# Fitting a minibinder to a glycine cleavage system repressor

An isoleucine sits on an exposed β-strand of the glycine cleavage system transcriptional repressor, offering a partner both a backbone to pair with and a greasy side chain to cover. Beside it runs a helix lined with small polar residues. This is the site for our 65-residue minibinder. Every structure and outcome here is a computer prediction, untested in the lab.

Target sequence: MSQYLVITAVGTDRPGISNKVTRLVTESSCNIVDSRIASFGNEFTLIMLLSGTANAISRIENTLPLLGQQHDLITMMKRTSPHQEKDIFYTIDAFIESEDRPGLTEKFTDFLANRDIDLKTLSAQTLKKSENQNTFQIQITAEIFKECHIIEIQEEFESLCASLNVSGKINFYKN

Starting binder: MFLRFEIRTAEDYARARRELRRAARRGELFAVTFRFHNDGEDSERQADLFEEAHDALRESRERRR

Predicted complex (target, then binder):
Amino acid sequence: MSQYLVITAVGTDRPGISNKVTRLVTESSCNIVDSRIASFGNEFTLIMLLSGTANAISRIENTLPLLGQQHDLITMMKRTSPHQEKDIFYTIDAFIESEDRPGLTEKFTDFLANRDIDLKTLSAQTLKKSENQNTFQIQITAEIFKECHIIEIQEEFESLCASLNVSGKINFYKN
Amino acid sequence: MFLRFEIRTAEDYARARRELRRAARRGELFAVTFRFHNDGEDSERQADLFEEAHDALRESRERRR
């Protein structure tokens, strides 16, 4: 019977730091079910959903905190169960771009929530375009678990972008 | 750029590696997400790919400086 553990680590990014975590996972004979790694300024983050035997998961639980102390990583762990898979009707990719505008993320997460669209990932970053010009970007992935009117959703998304005076693109993929 | 990979076969690992290298050279990569469907038959291969994603993120950040 497989057991499941979510782990996360955050710390100052440097060469080989992710290897410390992945080696621990490999040495414990855990399987990586889902994972994400990202950069935020000079920091990196990782999140992994691991599966394994009770003994394998226990080895992670007993060793990850020490690894964090040794390498100045903030770590967290939580026992969990696999998410029960639902039939996905559509997958969404959305990309929003704007010049230096705070508060946009909440507008788009509200847009999704009001339509029962399940947010999967949301990432935001600022790119320097020129000396005095920055571009703010939001990338979203999401899933729809029921039949819906995607043309209406697309039109509403475009209307939201127009009302906020931002550039936006949304794509739907049938599953 | 944020890349998401569904990993089911050996070809998926190879494709992910190529896309990671491309994104890193362009300086466009900020995050990588993997979903592994192979039930842990090769945890070393998973770890290797994850480490390559980290390297790609670092290269991408260096190119943006």
């Amino acid at each position: 019977m497989s057991q499941y553990l979510v782990i996360t680590a955050v710390g100052t990014d440097r060469p080989g730091i992710s290897n410390k975590v992945t080696r621990l996972v490999t040495e414990s004979s855990c399987n990586i079910v889902d994972s994400r790694i990202a950069s935020f300024g000079n920091e990196f983050t990782l999140i992994m959903l691991l599966s394994g035997t009770a003994n394998a998961i226990s080895r992670i639980e007993n060793t990850l905190p020490l690894l964090g102390q040794q390498h100045d990583l903030i770590t967290m762990m939580k026992r969990t169960s696999p998410h029960q898979e639902k039939d996905i009707f559509y997958t969404i990719d959305a990309f929003i771009e704007s010049e230096d505008r705070p508060g946009l993320t909440e507008k788009f997460t509200d847009f999704l929530a009001n339509r029962d669209i399940d947010l999967k990932t949301l990432s935001a970053q600022t790119l320097k375009k020129s000396e005095n010009q920055n571009t703010f970007q939001i990338q979203i992935t999401a899933e729809i678990f029921k039949e819906c009117h995607i043309i209406e959703i697309q039109e509403e998304f475009e209307s939201l972008c127009a009302s906020l005076n931002v550039s936006g693109k949304i794509n739907f993929y049938k599953n | 750029m944020f890349l998401r990979f569904e990993i089911r076969t050996a070809e998926d690992y190879a494709r992910a590696r190529r896309e990671l290298r491309r994104a890193a050279r362009r300086g466009e990569l900020f995050a990588v997400t993997f979903r592994f469907h192979n039930d842990g038959e090769d945890s070393e291969r998973q770890a290797d790919l994850f480490e390559e994603a980290h390297d790609a993120l670092r290269e991408s950040r260096e190119r943006r400086r």

The binder lays its second strand along the target's, with V32, F34 and F36 hydrogen bonding to the backbones of target I37 (that isoleucine), S35 and V33. Its second helix brings F50, H54 and L57 around I37, then reaches target D13 with R58 and R61.

Each round mutates the working design, the best so far, and only improvements carry forward. Mutations always refer to the binder.

## Round 1: F36Y

Problem: Does F36Y favour binding or disfavour it?

Solution: Neither, the prediction suggests. Tyrosine rests against target I32 and pairs with the backbone of target V33, just as phenylalanine does. Its hydroxyl finds no target partner, while binder E51 loses a hydrogen bond to target T22. F36 stays.

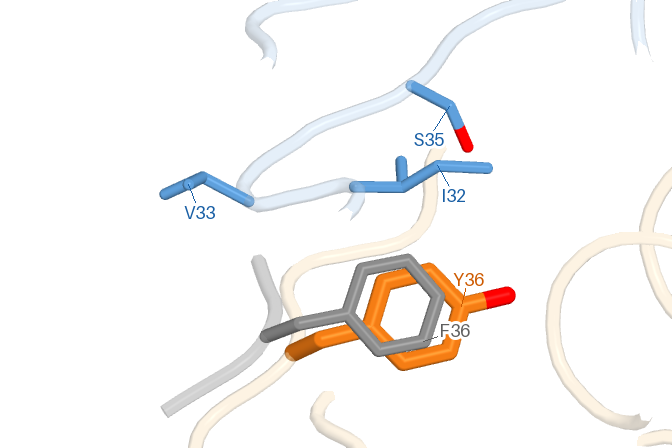
F36Y beside target I32, V33 and S35, with the old side chain gray, the new one orange and target residues blue. These views use one predicted model apiece and draw its polar contacts as dashes; the text counts only contacts that most of the models share.

## Round 2: Q46N

Problem: What is the net effect on binding when the working design takes on Q46N?

Solution: No net effect is predicted. On the binder's second helix, glutamine hydrogen bonds to target N31 and the I32 backbone, and leans on I32. Asparagine, a carbon shorter, only grazes I32. Those bonds seem dispensable, perhaps because water can replace them, but Q46 stays.

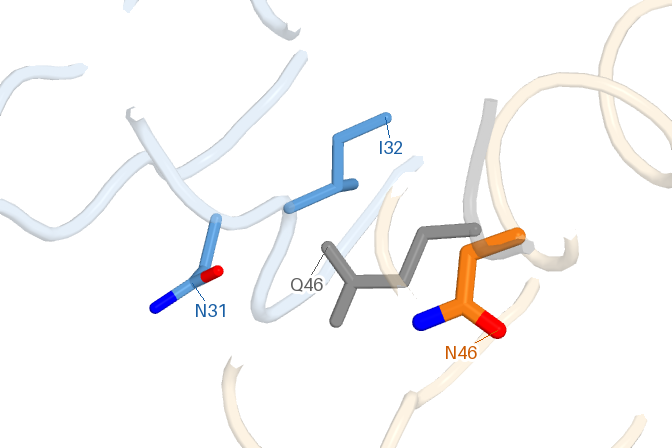
Q46N with target N31 and I32.

## Round 3: F34I

Problem: In which direction does F34I push binding?

Solution: Upward, as modelled, and I34 joins the working design. This strand residue keeps its backbone pairing with target S35 and adds further backbone hydrogen bonding there. Neither side chain packs against the target, so the benefit may be indirect: β-branched isoleucine suits strands and could steady the pairing edge.

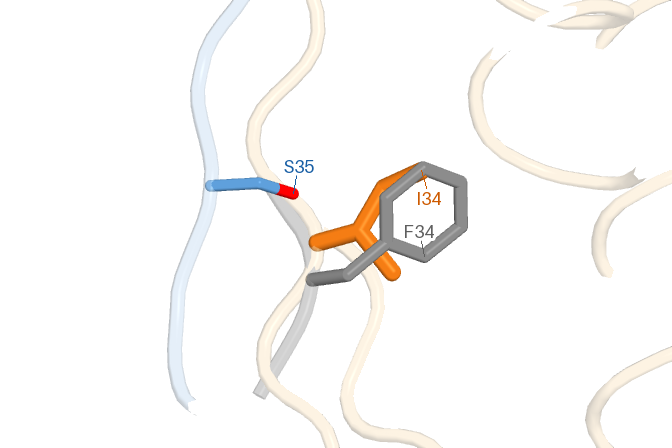
F34I with target S35.

## Round 4: R61K

Problem: Does R61K help binding or hinder it?

Solution: Neither, by the computed result. Late in the binder's helix, arginine lies against target D13, forms a salt bridge with it and hydrogen bonds to the target's G41 backbone. Lysine keeps only the G41 bond. Binder R58 also pairs with D13, which may make this bridge redundant. R61 stays.

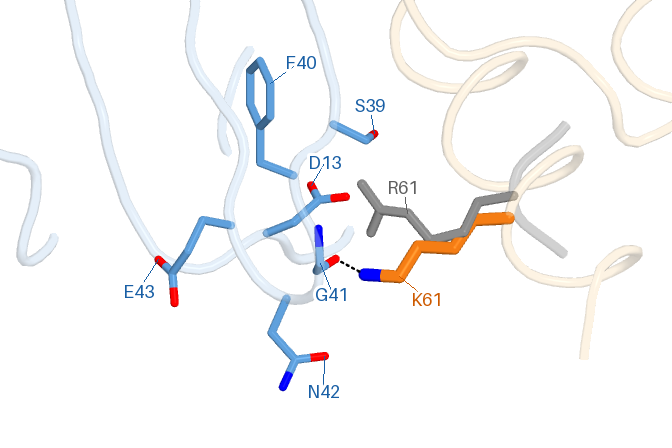
R61K with target D13 and the stretch from S39 to E43.

## Round 5: T33R

Problem: What is the net effect of T33R on binding?

Solution: A predicted gain, so R33 carries forward. Threonine on the binder's strand hydrogen bonds to target R36. Arginine instead lies along R36 and forms a salt bridge with target D34. That brings positive charges close together, but the bridge and the packing apparently outweigh the repulsion.

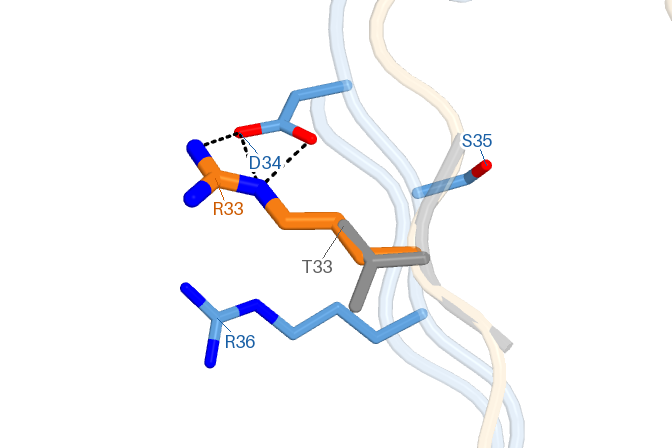
T33R with target D34, S35 and R36.

## Round 6: F36H, Q46M and E51S

Problem: Which way do F36H, Q46M and E51S push binding?

Solution: Downward, in the prediction, and the working design stands. Histidine preserves the strand pairing and touches target I32 and V33, but methionine makes no lasting contact. Binder E51 lies against target N19 and T22 and hydrogen bonds to both, whereas serine manages only a bond to N19. Thinner coverage of the target helix is a plausible cost, though no mutation is isolated.

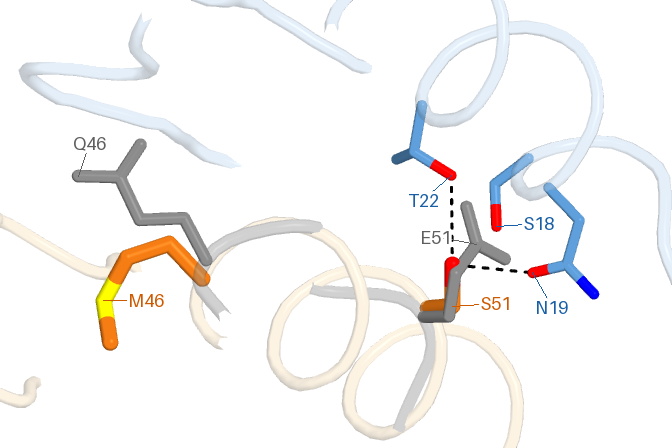
E51S and Q46M with target S18, N19 and T22, the old binder overlaid on the new pose.

## Round 7: I34L, F36M and E51L

Problem: Do I34L, F36M and E51L favour binding or disfavour it?

Solution: They are predicted to disfavour it, and none is kept. Leucine at 34 still pairs with target S35 but loses the additional backbone bond, while methionine keeps the pairing with target V33. Leucine at 51 covers target S18, N19 and T22 without hydrogen bonding. Covering polar groups while leaving them unpartnered is often costly, and may contribute here.

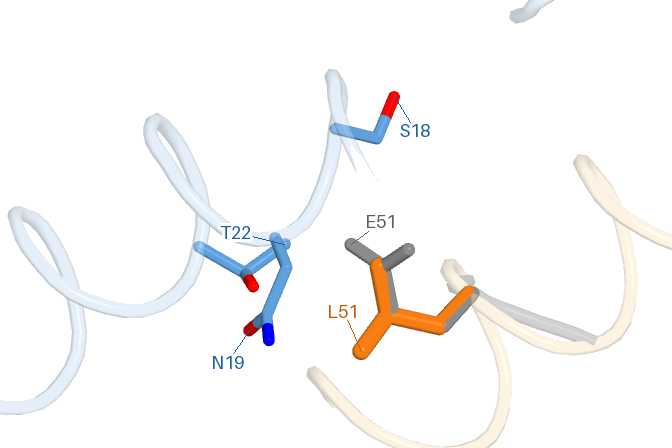
E51L with target S18, N19 and T22, the old binder overlaid on the new pose.

## Round 8: A31S, Q46E and A47M

Problem: What is the net effect on binding of A31S, Q46E and A47M?

Solution: A large predicted loss, so all are dropped. Serine touches target A38 as alanine does. Glutamate gives up glutamine's hydrogen bonds and hardly reaches target I32. Methionine extends from target T22 to R23 and T26, while the bonds from binder G40 to target N31 and binder E51 to T22 disappear. The extra bulk may wedge the helices apart, though the blame could be shared.

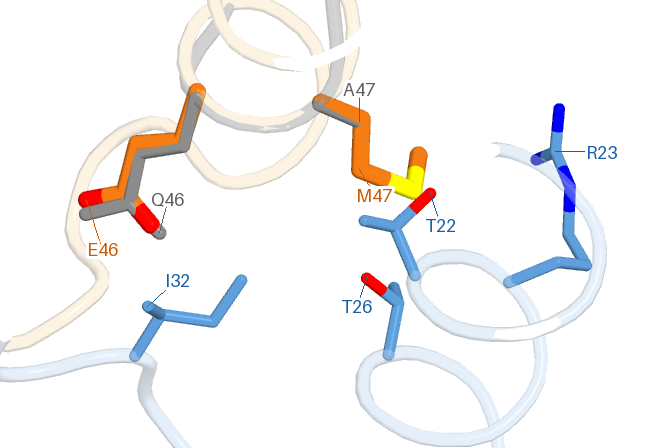
A47M and Q46E with target T22, R23, T26 and I32, the old binder overlaid on the new pose.

## Round 9: A47I

Problem: In which direction does A47I move binding?

Solution: Downward, by the calculation, and A47 stays. Alanine sits against T22 on the target helix, whereas isoleucine meets R23 and T26 instead. Binder G40 and Q46 both lose their hydrogen bonds to target N31, and Q46 its bond to the I32 backbone. Taken with methionine, this suggests a tight spot where a larger side chain displaces its neighbours.

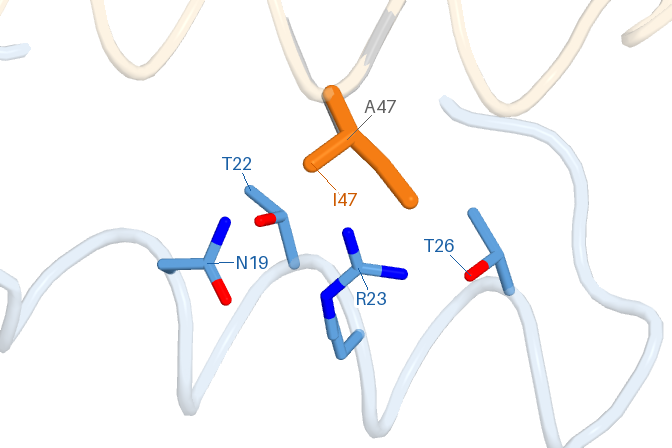
A47I with target N19, T22, R23 and T26, the old binder overlaid on the new pose.

## Round 10: E6N, F30D and E51D

Problem: Do E6N, F30D and E51D favour binding or disfavour it?

Solution: They favour it in the model, and all enter the working design. Position 6 has no stable target contact before or after, and aspartate at 30 loses the backbone pairing with target S39. Aspartate at 51 keeps glutamate's bonds to target N19 and T22 and adds S18. Binder V32, F50 and H54 also gain packing against target I37, S18 and F44, respectively. A shorter acid may let the helix settle closer, but the credit belongs to the trio.

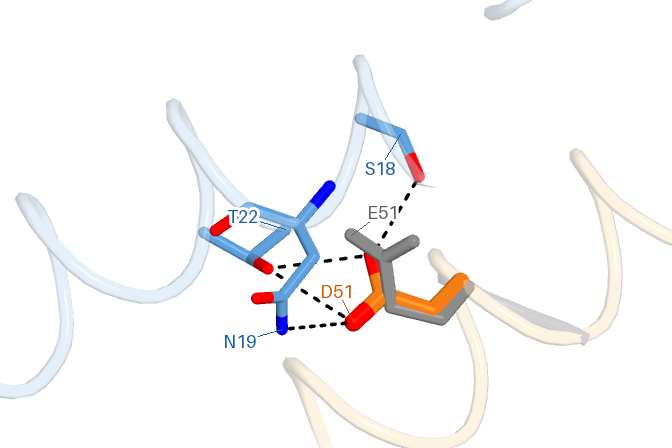
E51D with target S18, N19 and T22.

## Round 11: Q46T, A53N and R58E

Problem: What is the net effect on binding of Q46T, A53N and R58E?

Solution: A steep predicted loss, leaving the working design unchanged. Threonine loses glutamine's hydrogen bonds, and asparagine, like alanine, only brushes target I37. Binder R58 lies across the target's D13, R14 and P15 loop and forms a salt bridge with D13. Glutamate abandons that packing and sets acid beside acid. Since shortening Q46 is tolerated in round 2, the charge reversal is the leading suspect.

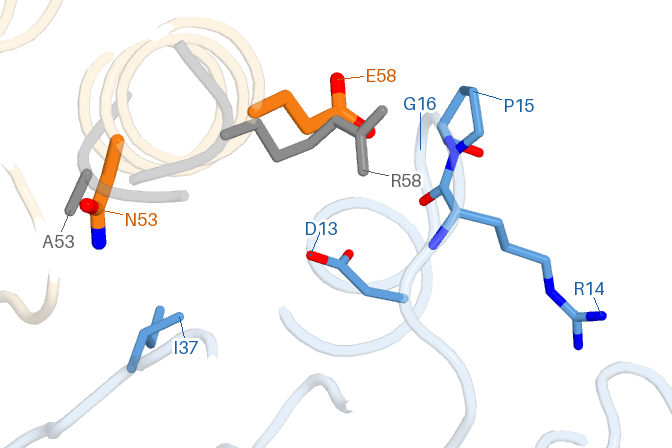
R58E and A53N with target D13, R14, P15, G16 and I37.

## Round 12: A31G, R33K and R65I

Problem: Which way do A31G, R33K and R65I push binding?

Solution: Downward, as computed, so none carries forward. Glycine loses contact with target A38, and position 65 stays clear of the target. Lysine leaves target D34 and R36 for A38 and F40. The binder shifts, with its I34 now pairing with target I37 in place of its V32. The strand appears to slip register, perhaps because flexible glycine and the missing salt bridge loosen it.

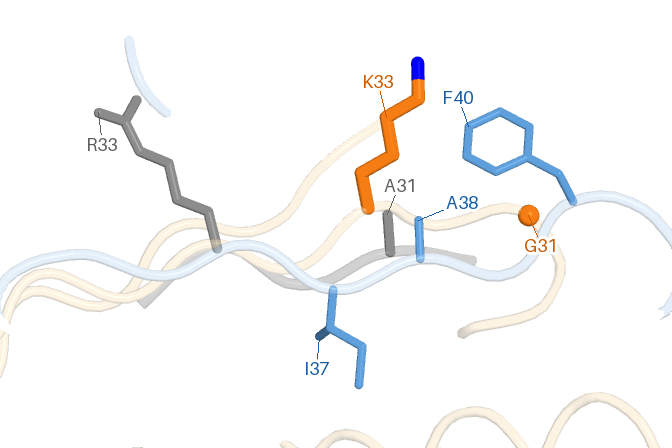
R33K and A31G with target I37, A38 and F40, the old binder overlaid on the new pose.

## Round 13: V32W

Problem: Does V32W favour binding or disfavour it?

Solution: It strongly disfavours it in the prediction, and V32 stays. Tryptophan retains valine's backbone pairing and side-chain contact with target I37, and also reaches target S35. The contacts alone don't explain the drop. One possibility is that the large ring crowds the space where the binder's strand and helix meet over I37.

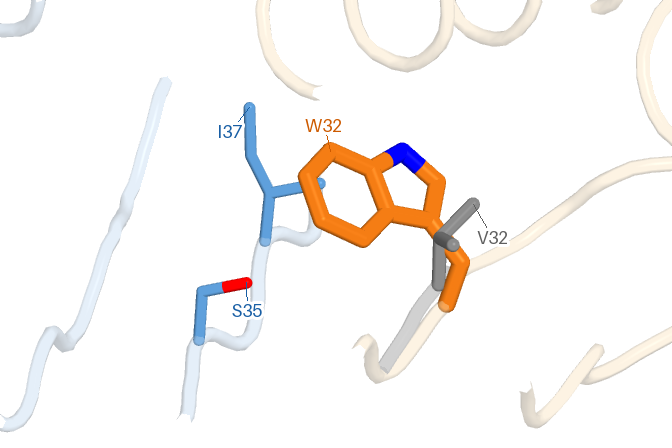
V32W with target S35 and I37, the old binder overlaid on the new pose.

## Round 14: V32L, Q46I and R58W

Problem: What is the net effect on binding of V32L, Q46I and R58W?

Solution: A heavy modelled loss, and the set is discarded. Leucine keeps valine's contacts with target I37, while isoleucine trades target N31 and I32 for T26. Tryptophan covers the same target loop as arginine but cannot form a salt bridge with D13. Binder F50 also loses target S18 and L46. Both the missing charge and extra bulk at 32 fit earlier rounds, and their shares can't be separated.

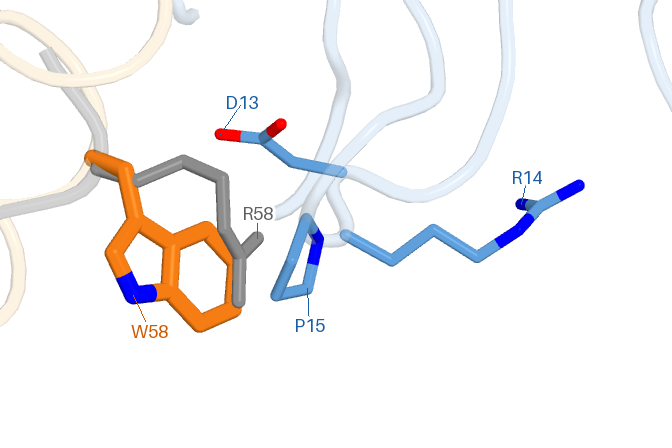
R58W with target D13, R14 and P15.

## Round 15: N6E, R33D and D51E

Problem: In which direction do N6E, R33D and D51E push binding?

Solution: Downward, the model says, and the working design holds. Glutamate at 6 touches target K120. Aspartate at 33 forms a salt bridge with target R36, replacing arginine's bridge to D34. Glutamate at 51 loses the bond to target S18, and the packing that binder V32, F50 and H54 gain in round 10 vanishes. This is consistent with a preference for the shorter acid, without proving it.

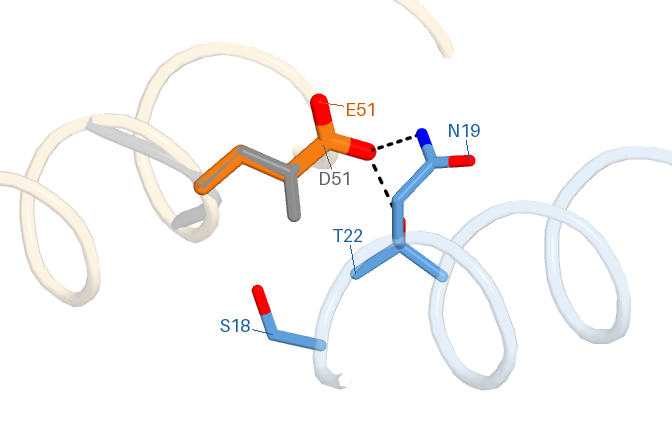
D51E with target S18, N19 and T22, the old binder overlaid on the new pose.

## Round 16: D30N

Problem: Does D30N help binding or hinder it?

Solution: Neither, it seems from the prediction. Aspartate in this binder loop only skims target A38 and S39, while asparagine restores backbone pairing with S39. Neither that bond nor the charge appears to matter much, so D30 stays.

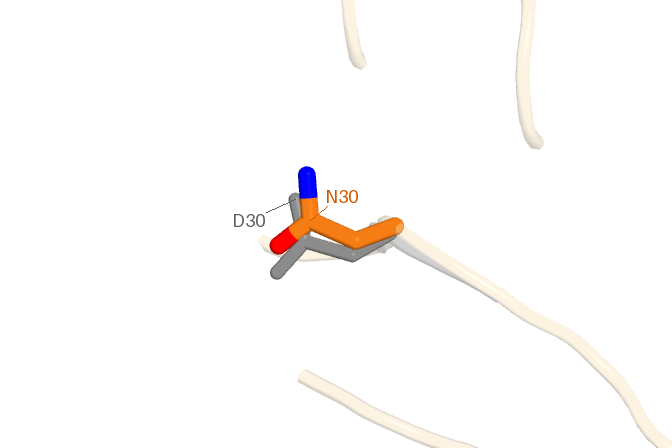
D30N, the old binder overlaid on the new pose, with no target residue near enough to draw.

## Round 17: R61T

Problem: What is the net effect of R61T on binding?

Solution: None is predicted. Threonine gives up the salt bridge with target D13 and the hydrogen bonds to target G41 and N42, keeping just a glancing contact with S39. As with lysine, arginine's contacts at this end of the helix look optional. R61 remains.

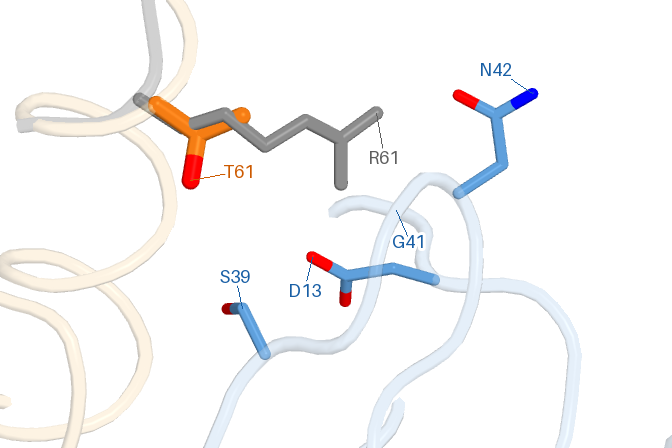
R61T with target D13, S39, G41 and N42.

## Round 18: D30L, I34F and D51E

Problem: Which way do D30L, I34F and D51E push binding?

Solution: Sharply downward in the prediction, so none is kept. Leucine regains backbone pairing with target S39. Glutamate still bonds to target S18 and the N19 backbone but lets go of T22. Phenylalanine reverses the helpful mutation of round 3, yet keeps all of isoleucine's bonds to target S35, hinting that isoleucine's advantage lies in its shape. The changes at 34 and 51 may both contribute.

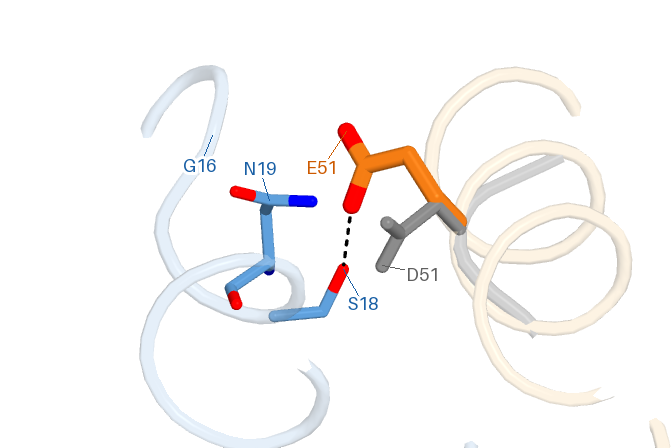
D51E with target G16, S18 and N19, the old binder overlaid on the new pose.

## The resulting design

The overall best comes from round 10 and carries E6N, F30D, T33R, F34I and E51D. It is predicted to bind far better than the starting design, with a confidently modelled interface.

Final binder: MFLRFNIRTAEDYARARRELRRAARRGELDAVRIRFHNDGEDSERQADLFDEAHDALRESRERRR

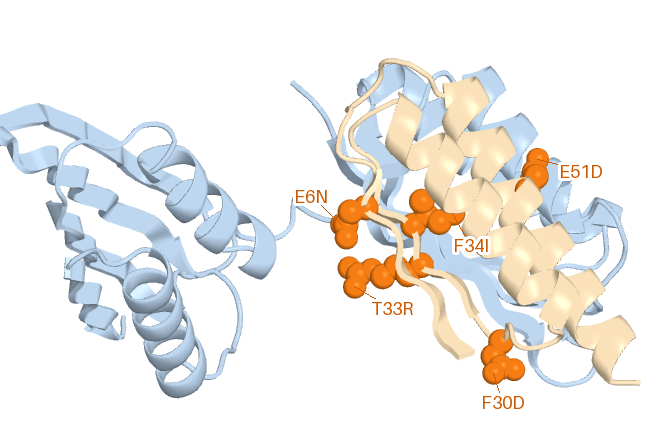
The final complex, with the target pale blue, the binder pale orange and side chains that differ from the start as orange spheres.

## What this target wants

The predictions favour a binder strand paired in register with target V33, S35 and I37. On that strand they prefer compact valine at 32, arginine at 33 to reach target D34, and β-branched isoleucine at 34. Position 36 accepts phenylalanine or tyrosine.

On the binder's helix, F50, H54 and L57 surround target I37, though they are never varied. Position 47 does best small. Mutations made in combination point to aspartate at 51 for target S18, N19 and T22, and arginine at 58 for target D13. Positions 30, 46 and 61 tolerate the single substitutions tried.

The predictions argue against bulk at binder positions 32 and 47 and, less directly, against glycine at 31, a greasy residue at 51 and an acid at 58. Touching more of this target does not by itself improve predicted binding.